Design review of an antibody Fv against a RidA family protein

The starting design is an antibody Fv set against a helix and neighbouring strand of a RidA family protein from Bacteroidota.

Target: MKSQLIQSIQNLEKVIKEAGYESKNIVRLNIYTTSSAEFFNCFNIFQNWITKHQIKQASTVLEITSLFETLKIELEATVVK

Starting design: VH: QVQLVQSGAEVKKPGSSVKVSCKASGGSLTNSLVSWVRQAPGQGLEWMGWIIVNFNMVNYAQKFQGRVIITADESSNTAYMELNSLKSEDTAVYYCAKGSRFDPDSDGYEFNRELEIWGQGTMVTVSS VL: DIVLTQTPLSLPVSLGDQASISCRSSQSLVDSNGNTYLHWYLQKPGQSPKLLIYKVSNRASGVPDRFSGSGSGTDFTLKISRVEAEDLGVYFCSQDKSPTRETFGAGTKLELK

Numbering is sequential along each chain; binder residues are marked heavy or light, and unmarked residues are the target's. The structures and binding effects described here, however plausible, are computed predictions, not measurements.

Heavy N56 and heavy V58 pair backbone to backbone with the target strand at S59 and V61. Between them, heavy M57 sits among F39, F40, F43, F46 and V61. Heavy W50, heavy I52, heavy F111 and light P99 surround F40, while heavy F55 and heavy Y109 lie against F43. Light S98 and light T100 hydrogen-bond to S36 and E63, and light R101 forms a salt bridge with E63.

Candidate 1. With heavy Y109F + light P99L, the binder is predicted to grip the target worse than the starting design. The changes remove a hydroxyl from the ring against F43 and a rigid proline from beside S36, A37 and F40. The candidate cannot be placed reliably, so its new contacts are unknown.

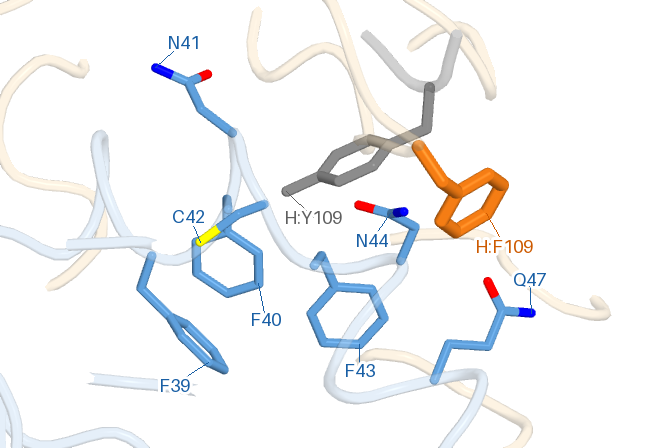
Heavy Y109F near target F40, F43 and N44, with the old side chain gray, the new one orange and target residues blue. The close-ups each come from a single predicted structure, whose polar contacts are dashed; the text counts only contacts that most of the models share.

Candidate 2. Relative to the starting design, heavy M57W + heavy Y109I + light N33L weakens the predicted association. Tryptophan may be too bulky for the aromatic cluster that holds the flexible methionine, but the pose is too uncertain to confirm this or to show what the other changes do.

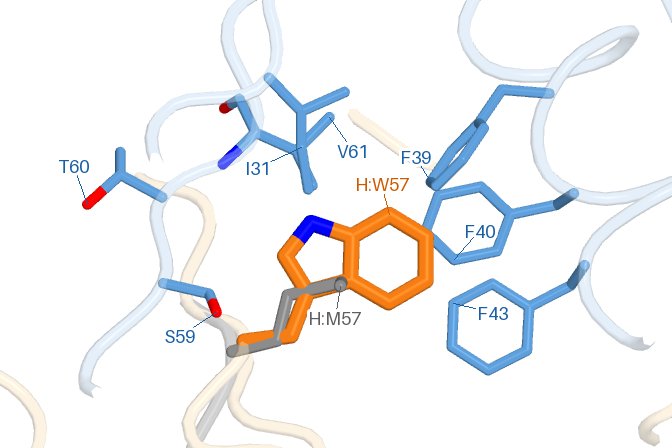
Heavy M57W, laid onto the earlier design's pose, among target F39, F40, F43 and V61.

Candidate 3. As long as heavy S32H + heavy I52L + light N33K is included, the binder is expected to outbind the starting design by a wide margin. Light K33 hydrogen-bonds to N41, which the shorter asparagine only grazes. Heavy L52 keeps the contact with F40, and position 32 makes no lasting contact either way. In the third heavy loop, heavy P104 now meets F43 and Q47, and heavy D105 hydrogen-bonds to Q47. Lysine's reach and a resettled loop may both help. All three changes carry forward as the best design so far.

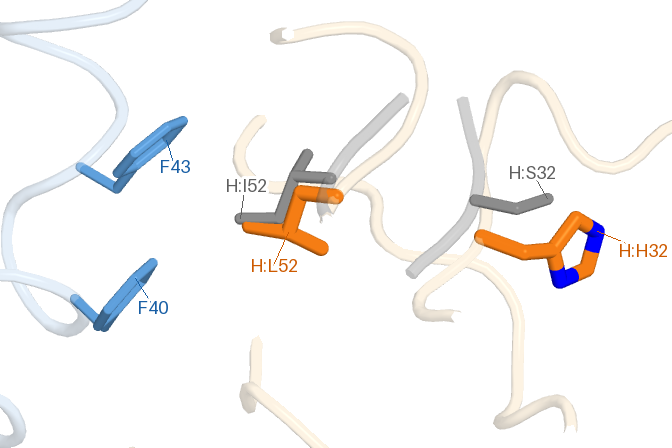
Heavy I52L and heavy S32H, with target F40 and F43.

Candidate 4. Bearing heavy F55W + heavy D105S + light P99R, the binder is predicted to bind far less strongly than the best design so far. Tryptophan keeps F43 and Q47 and reaches I50, but serine drops the bond to Q47. Arginine retains only A37 of the proline's partners, and light S98 loses its bond to E63, suggesting a disturbed light loop.

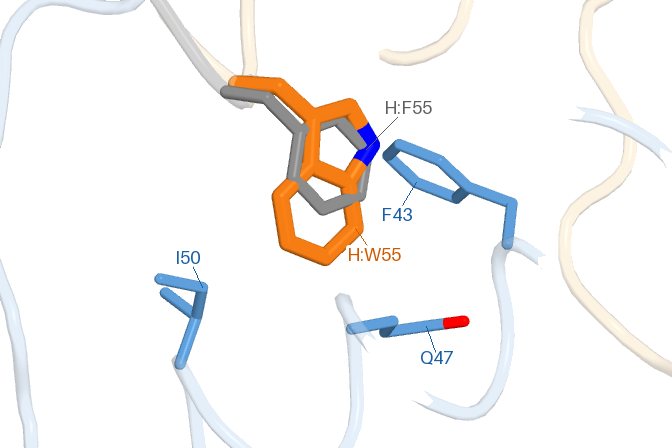
Heavy F55W, with target F43, Q47 and I50.

Candidate 5. Upon heavy F55N + heavy F102M + heavy D105E, the modelled complex forms far less readily. In the best design so far, heavy F102 rests against F40 and F43; methionine holds neither. Heavy N55 keeps F43 and bonds to Q47, while heavy E105 loses Q47 despite its unchanged charge. New backbone bonds to N41 and N44 apparently cannot offset the losses.

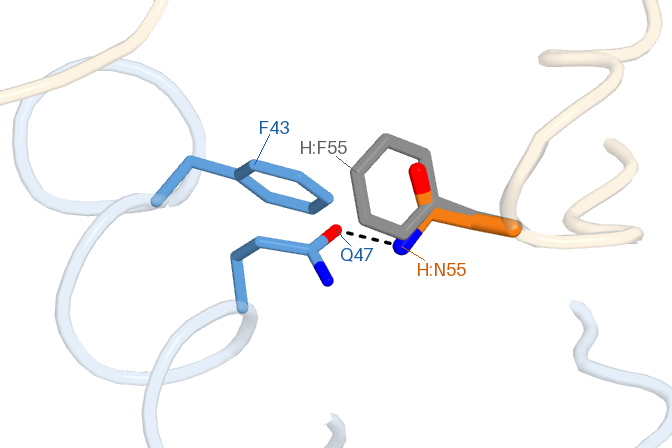
Heavy F55N, with target F43 and Q47.

Candidate 6. With heavy Y109F + light P99W, the predicted grip is far worse. Heavy Y109 hydrogen-bonds to the F40 backbone in the best design so far; phenylalanine instead lies against F43, N44 and Q47, and heavy P104 loses its contacts. Tryptophan keeps A37 and F40 but leaves S36. Each replacement of light P99 accompanies a setback, so its rigidity may matter, though it is never changed alone.

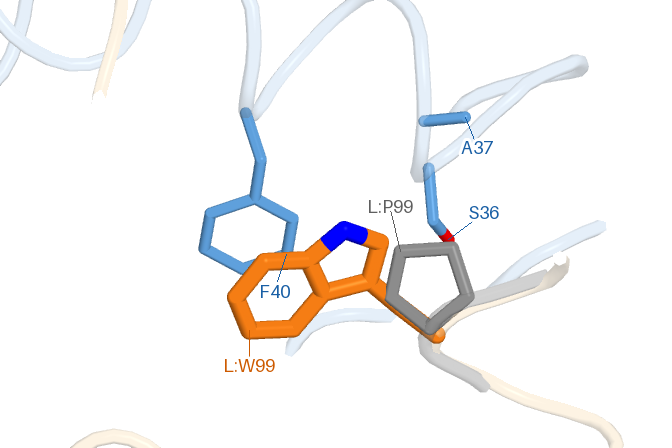
Light P99W, with target S36, A37 and F40.

Candidate 7. Relative to the best design so far, heavy L52G + heavy F102T + heavy F111Y greatly weakens the computed association. All three original side chains touch F40. Glycine and threonine lose the target, tyrosine only brushes F40, and heavy M57 lets go of it too. Stripping the nonpolar cover from this ring is the likely cost.

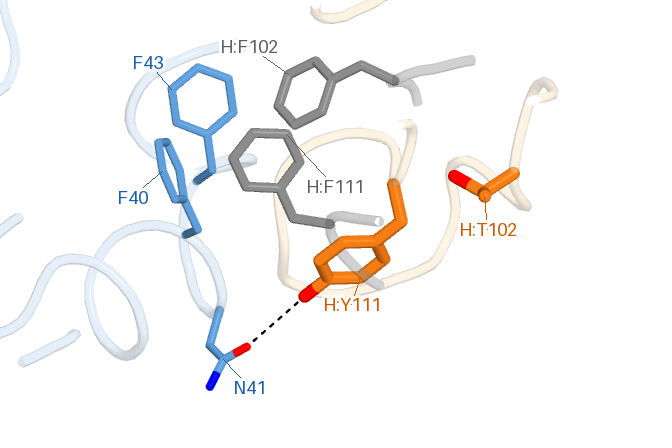
Heavy F111Y and heavy F102T, with target F40, N41 and F43.

Candidate 8. As long as heavy F102H + heavy D105H + heavy F111K is included, the binder is expected to fall far short of the best design so far. Heavy H102 keeps F43 and bonds to Q47 but leaves F40. Heavy H105 loses Q47, and lysine loses the phenylalanine's contact with F40. Polar replacements seem poorly suited to covering that ring.

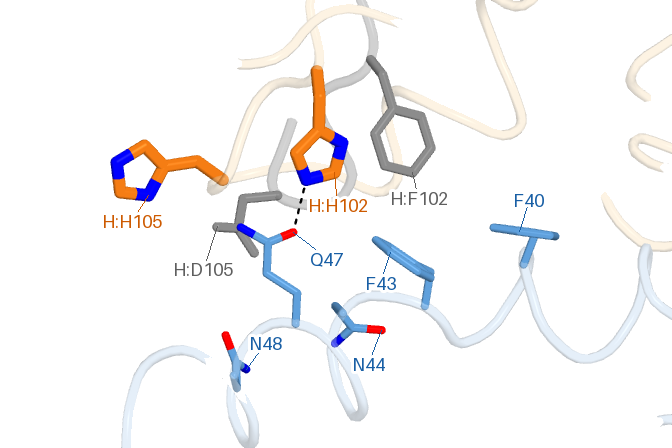
Heavy F102H and heavy D105H, with target F40, F43 and Q47.

Candidate 9. Bearing heavy H32S + heavy Y109G, the binder is predicted to bind less strongly. Position 32 stays out of steady contact, while glycine gives up the tyrosine's bond to the F40 backbone. The bonds from heavy D105 to Q47 and light K33 to N41 also go, perhaps because glycine loosens the loop.

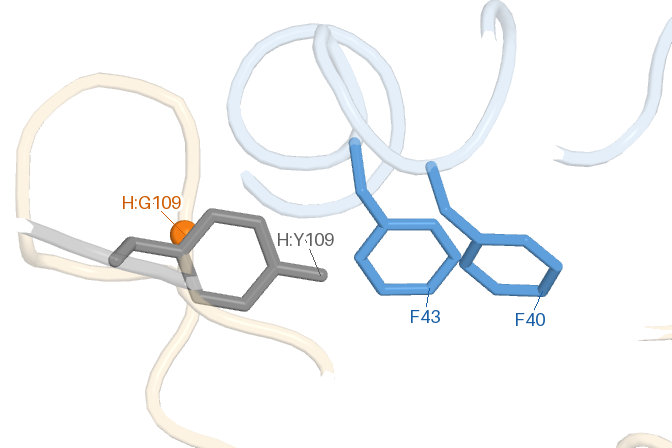
Heavy Y109G, with target F40 and F43.

Candidate 10. Upon heavy F102Y + heavy Y109Q + light S98D, the complex is expected to form far less readily. Heavy Y102 keeps F43 but loses F40, and glutamine merely skims F40 and N41. Light D98 still bonds to S36, but puts a negative charge beside E63, probably turning a hydrogen bond into repulsion.

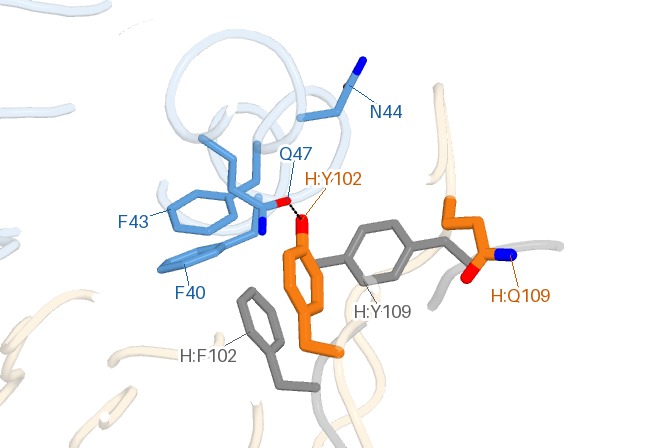
Heavy F102Y and heavy Y109Q, with target F40, F43, N44 and Q47.

Candidate 11. With heavy P104V + heavy F111L, the modelled binder grips the target worse. Valine keeps the proline's contact with Q47 but not F43, and leucine still touches F40. Heavy D105 loses its bond to Q47 as heavy Y109 picks one up, suggesting a less favorable arrangement of the loop.

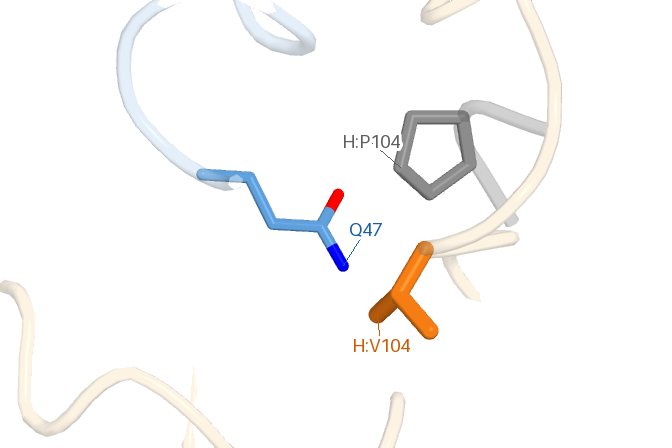
Heavy P104V beside target Q47, with the old binder laid onto the new pose.

Candidate 12. Relative to the best design so far, heavy L52D + heavy P104L sharply weakens the predicted association. Aspartate abandons F40, as does heavy F102, while heavy L104 loses F43 and scarcely reaches Q47. A carboxylate is costly to remove from water, which may make it a poor neighbour for these rings.

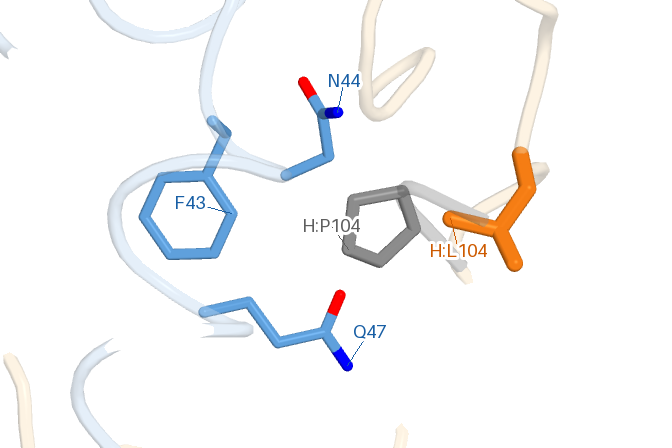
Heavy P104L, with target F43, N44 and Q47.

Candidate 13. As long as heavy L52I + heavy F102Y is included, the binder is expected to trail the best design so far by a wide margin. Isoleucine still touches F40, but tyrosine leaves F40 and F43 to bond with Q47, and heavy P104 and heavy D105 lose their contacts. The added hydroxyl may redirect the ring, although the reversion at heavy 52 could contribute.

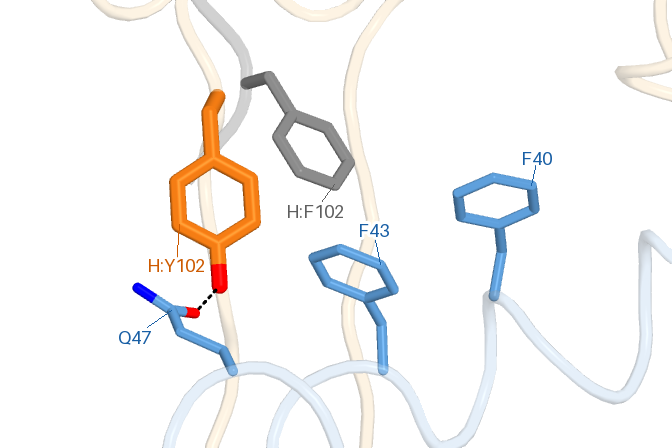
Heavy F102Y, with target F40, F43 and Q47.

Candidate 14. Bearing heavy P104E + heavy Y109L, the binder is predicted to bind more strongly. Glutamate gives up the proline's contacts, but leucine lies against both F40 and F43 and bonds backbone to backbone with F40. Heavy S106 gains a backbone bond to N44, and heavy D107 pairs with the backbone of F43 and N44. This closer fit along the helix seems to outweigh heavy F102 leaving F40 and some lost bonding to S59. Removing proline may free the loop, though neither change is isolated. Both carry forward into the new best design so far.

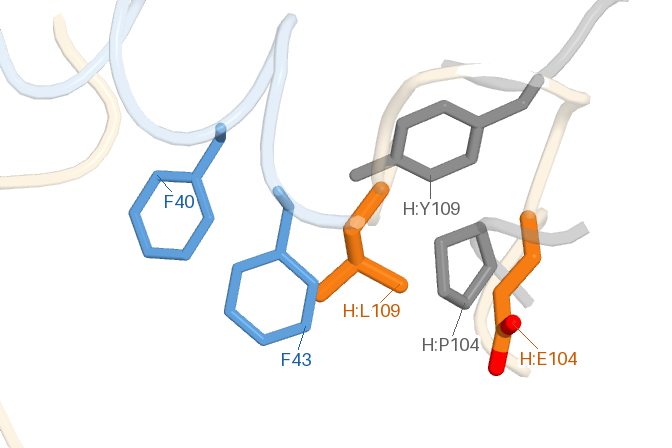
Heavy Y109L and heavy P104E, with target F40 and F43 and the old binder laid onto the new pose.

Candidate 15. Upon heavy F55R + heavy V58I + light S98A, the modelled complex forms far less readily than with candidate 14. Arginine keeps F43 and bonds to Q47, and isoleucine preserves the strand pairing but loses T60. Alanine lacks the hydroxyl that bonds to S36 and E63, a plausible part of the cost; heavy L52 also slips off F40.

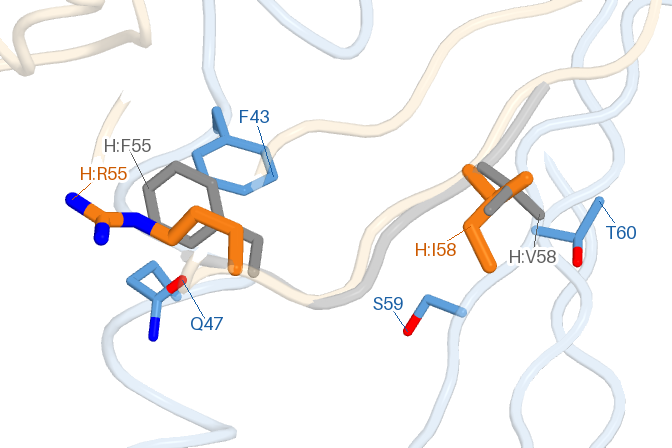
Heavy V58I and heavy F55R, with target F43, Q47, S59 and T60.

Candidate 16. With heavy F111L + light K97L, the predicted grip is worse than that of the best design so far. Heavy L111 still touches F40, and light 97 has no stable contact before or after, so the contacts do not explain the result. Candidate 11 shares heavy F111L, hinting that phenylalanine fits better there.

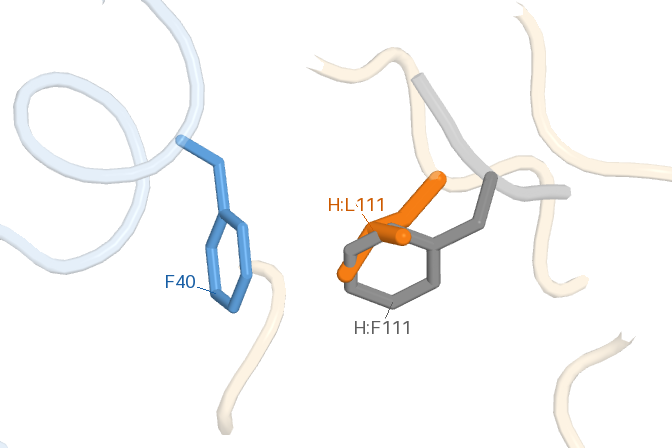
Heavy F111L, with target F40.

The best design overall is candidate 14, which carries heavy S32H + heavy I52L + heavy P104E + heavy Y109L + light N33K. It is predicted to bind far better than the starting design, and its interface is modelled with confidence.

Final design: VH: QVQLVQSGAEVKKPGSSVKVSCKASGGSLTNHLVSWVRQAPGQGLEWMGWILVNFNMVNYAQKFQGRVIITADESSNTAYMELNSLKSEDTAVYYCAKGSRFDEDSDGLEFNRELEIWGQGTMVTVSS VL: DIVLTQTPLSLPVSLGDQASISCRSSQSLVDSKGNTYLHWYLQKPGQSPKLLIYKVSNRASGVPDRFSGSGSGTDFTLKISRVEAEDLGVYFCSQDKSPTRETFGAGTKLELK

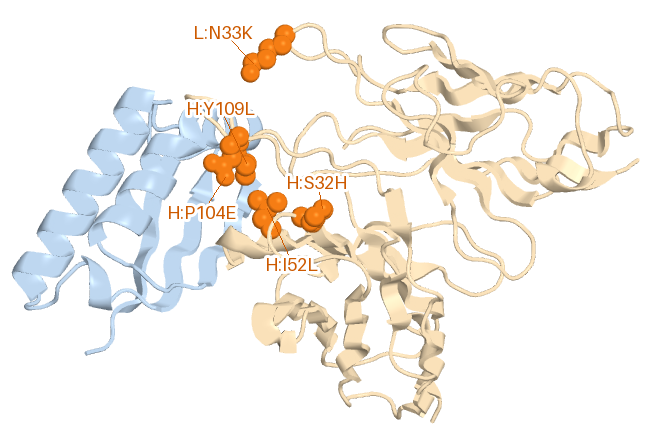
The whole final complex, with the target pale blue, the binder pale orange and side chains that differ from the start as orange spheres.

The predictions favor a nonpolar enclosure of F40 and F43: aromatic rings at heavy 50, 55 and 111, leucines at heavy 52 and 109, flexible methionine at heavy 57 and proline at light 99. Phenylalanine also appears preferred at heavy 102, though it is tested only before its loop rearranges. Around this core they favor backbone pairing from heavy 56 and 58 to the target strand, and from heavy 107 and 109 to the helix. At the polar rim, they favor lysine at light 33 for N41, small hydroxyl side chains at light 98 and 100 for S36 and E63, and arginine at light 101 for E63.

Because changes always come in groups and some positions are never varied, these preferences are inferences. On that footing, the predictions argue against small or charged side chains in place of those covering F40, extra bulk at heavy 57 or light 99, and either losing the hydroxyl or adding a negative charge beside E63.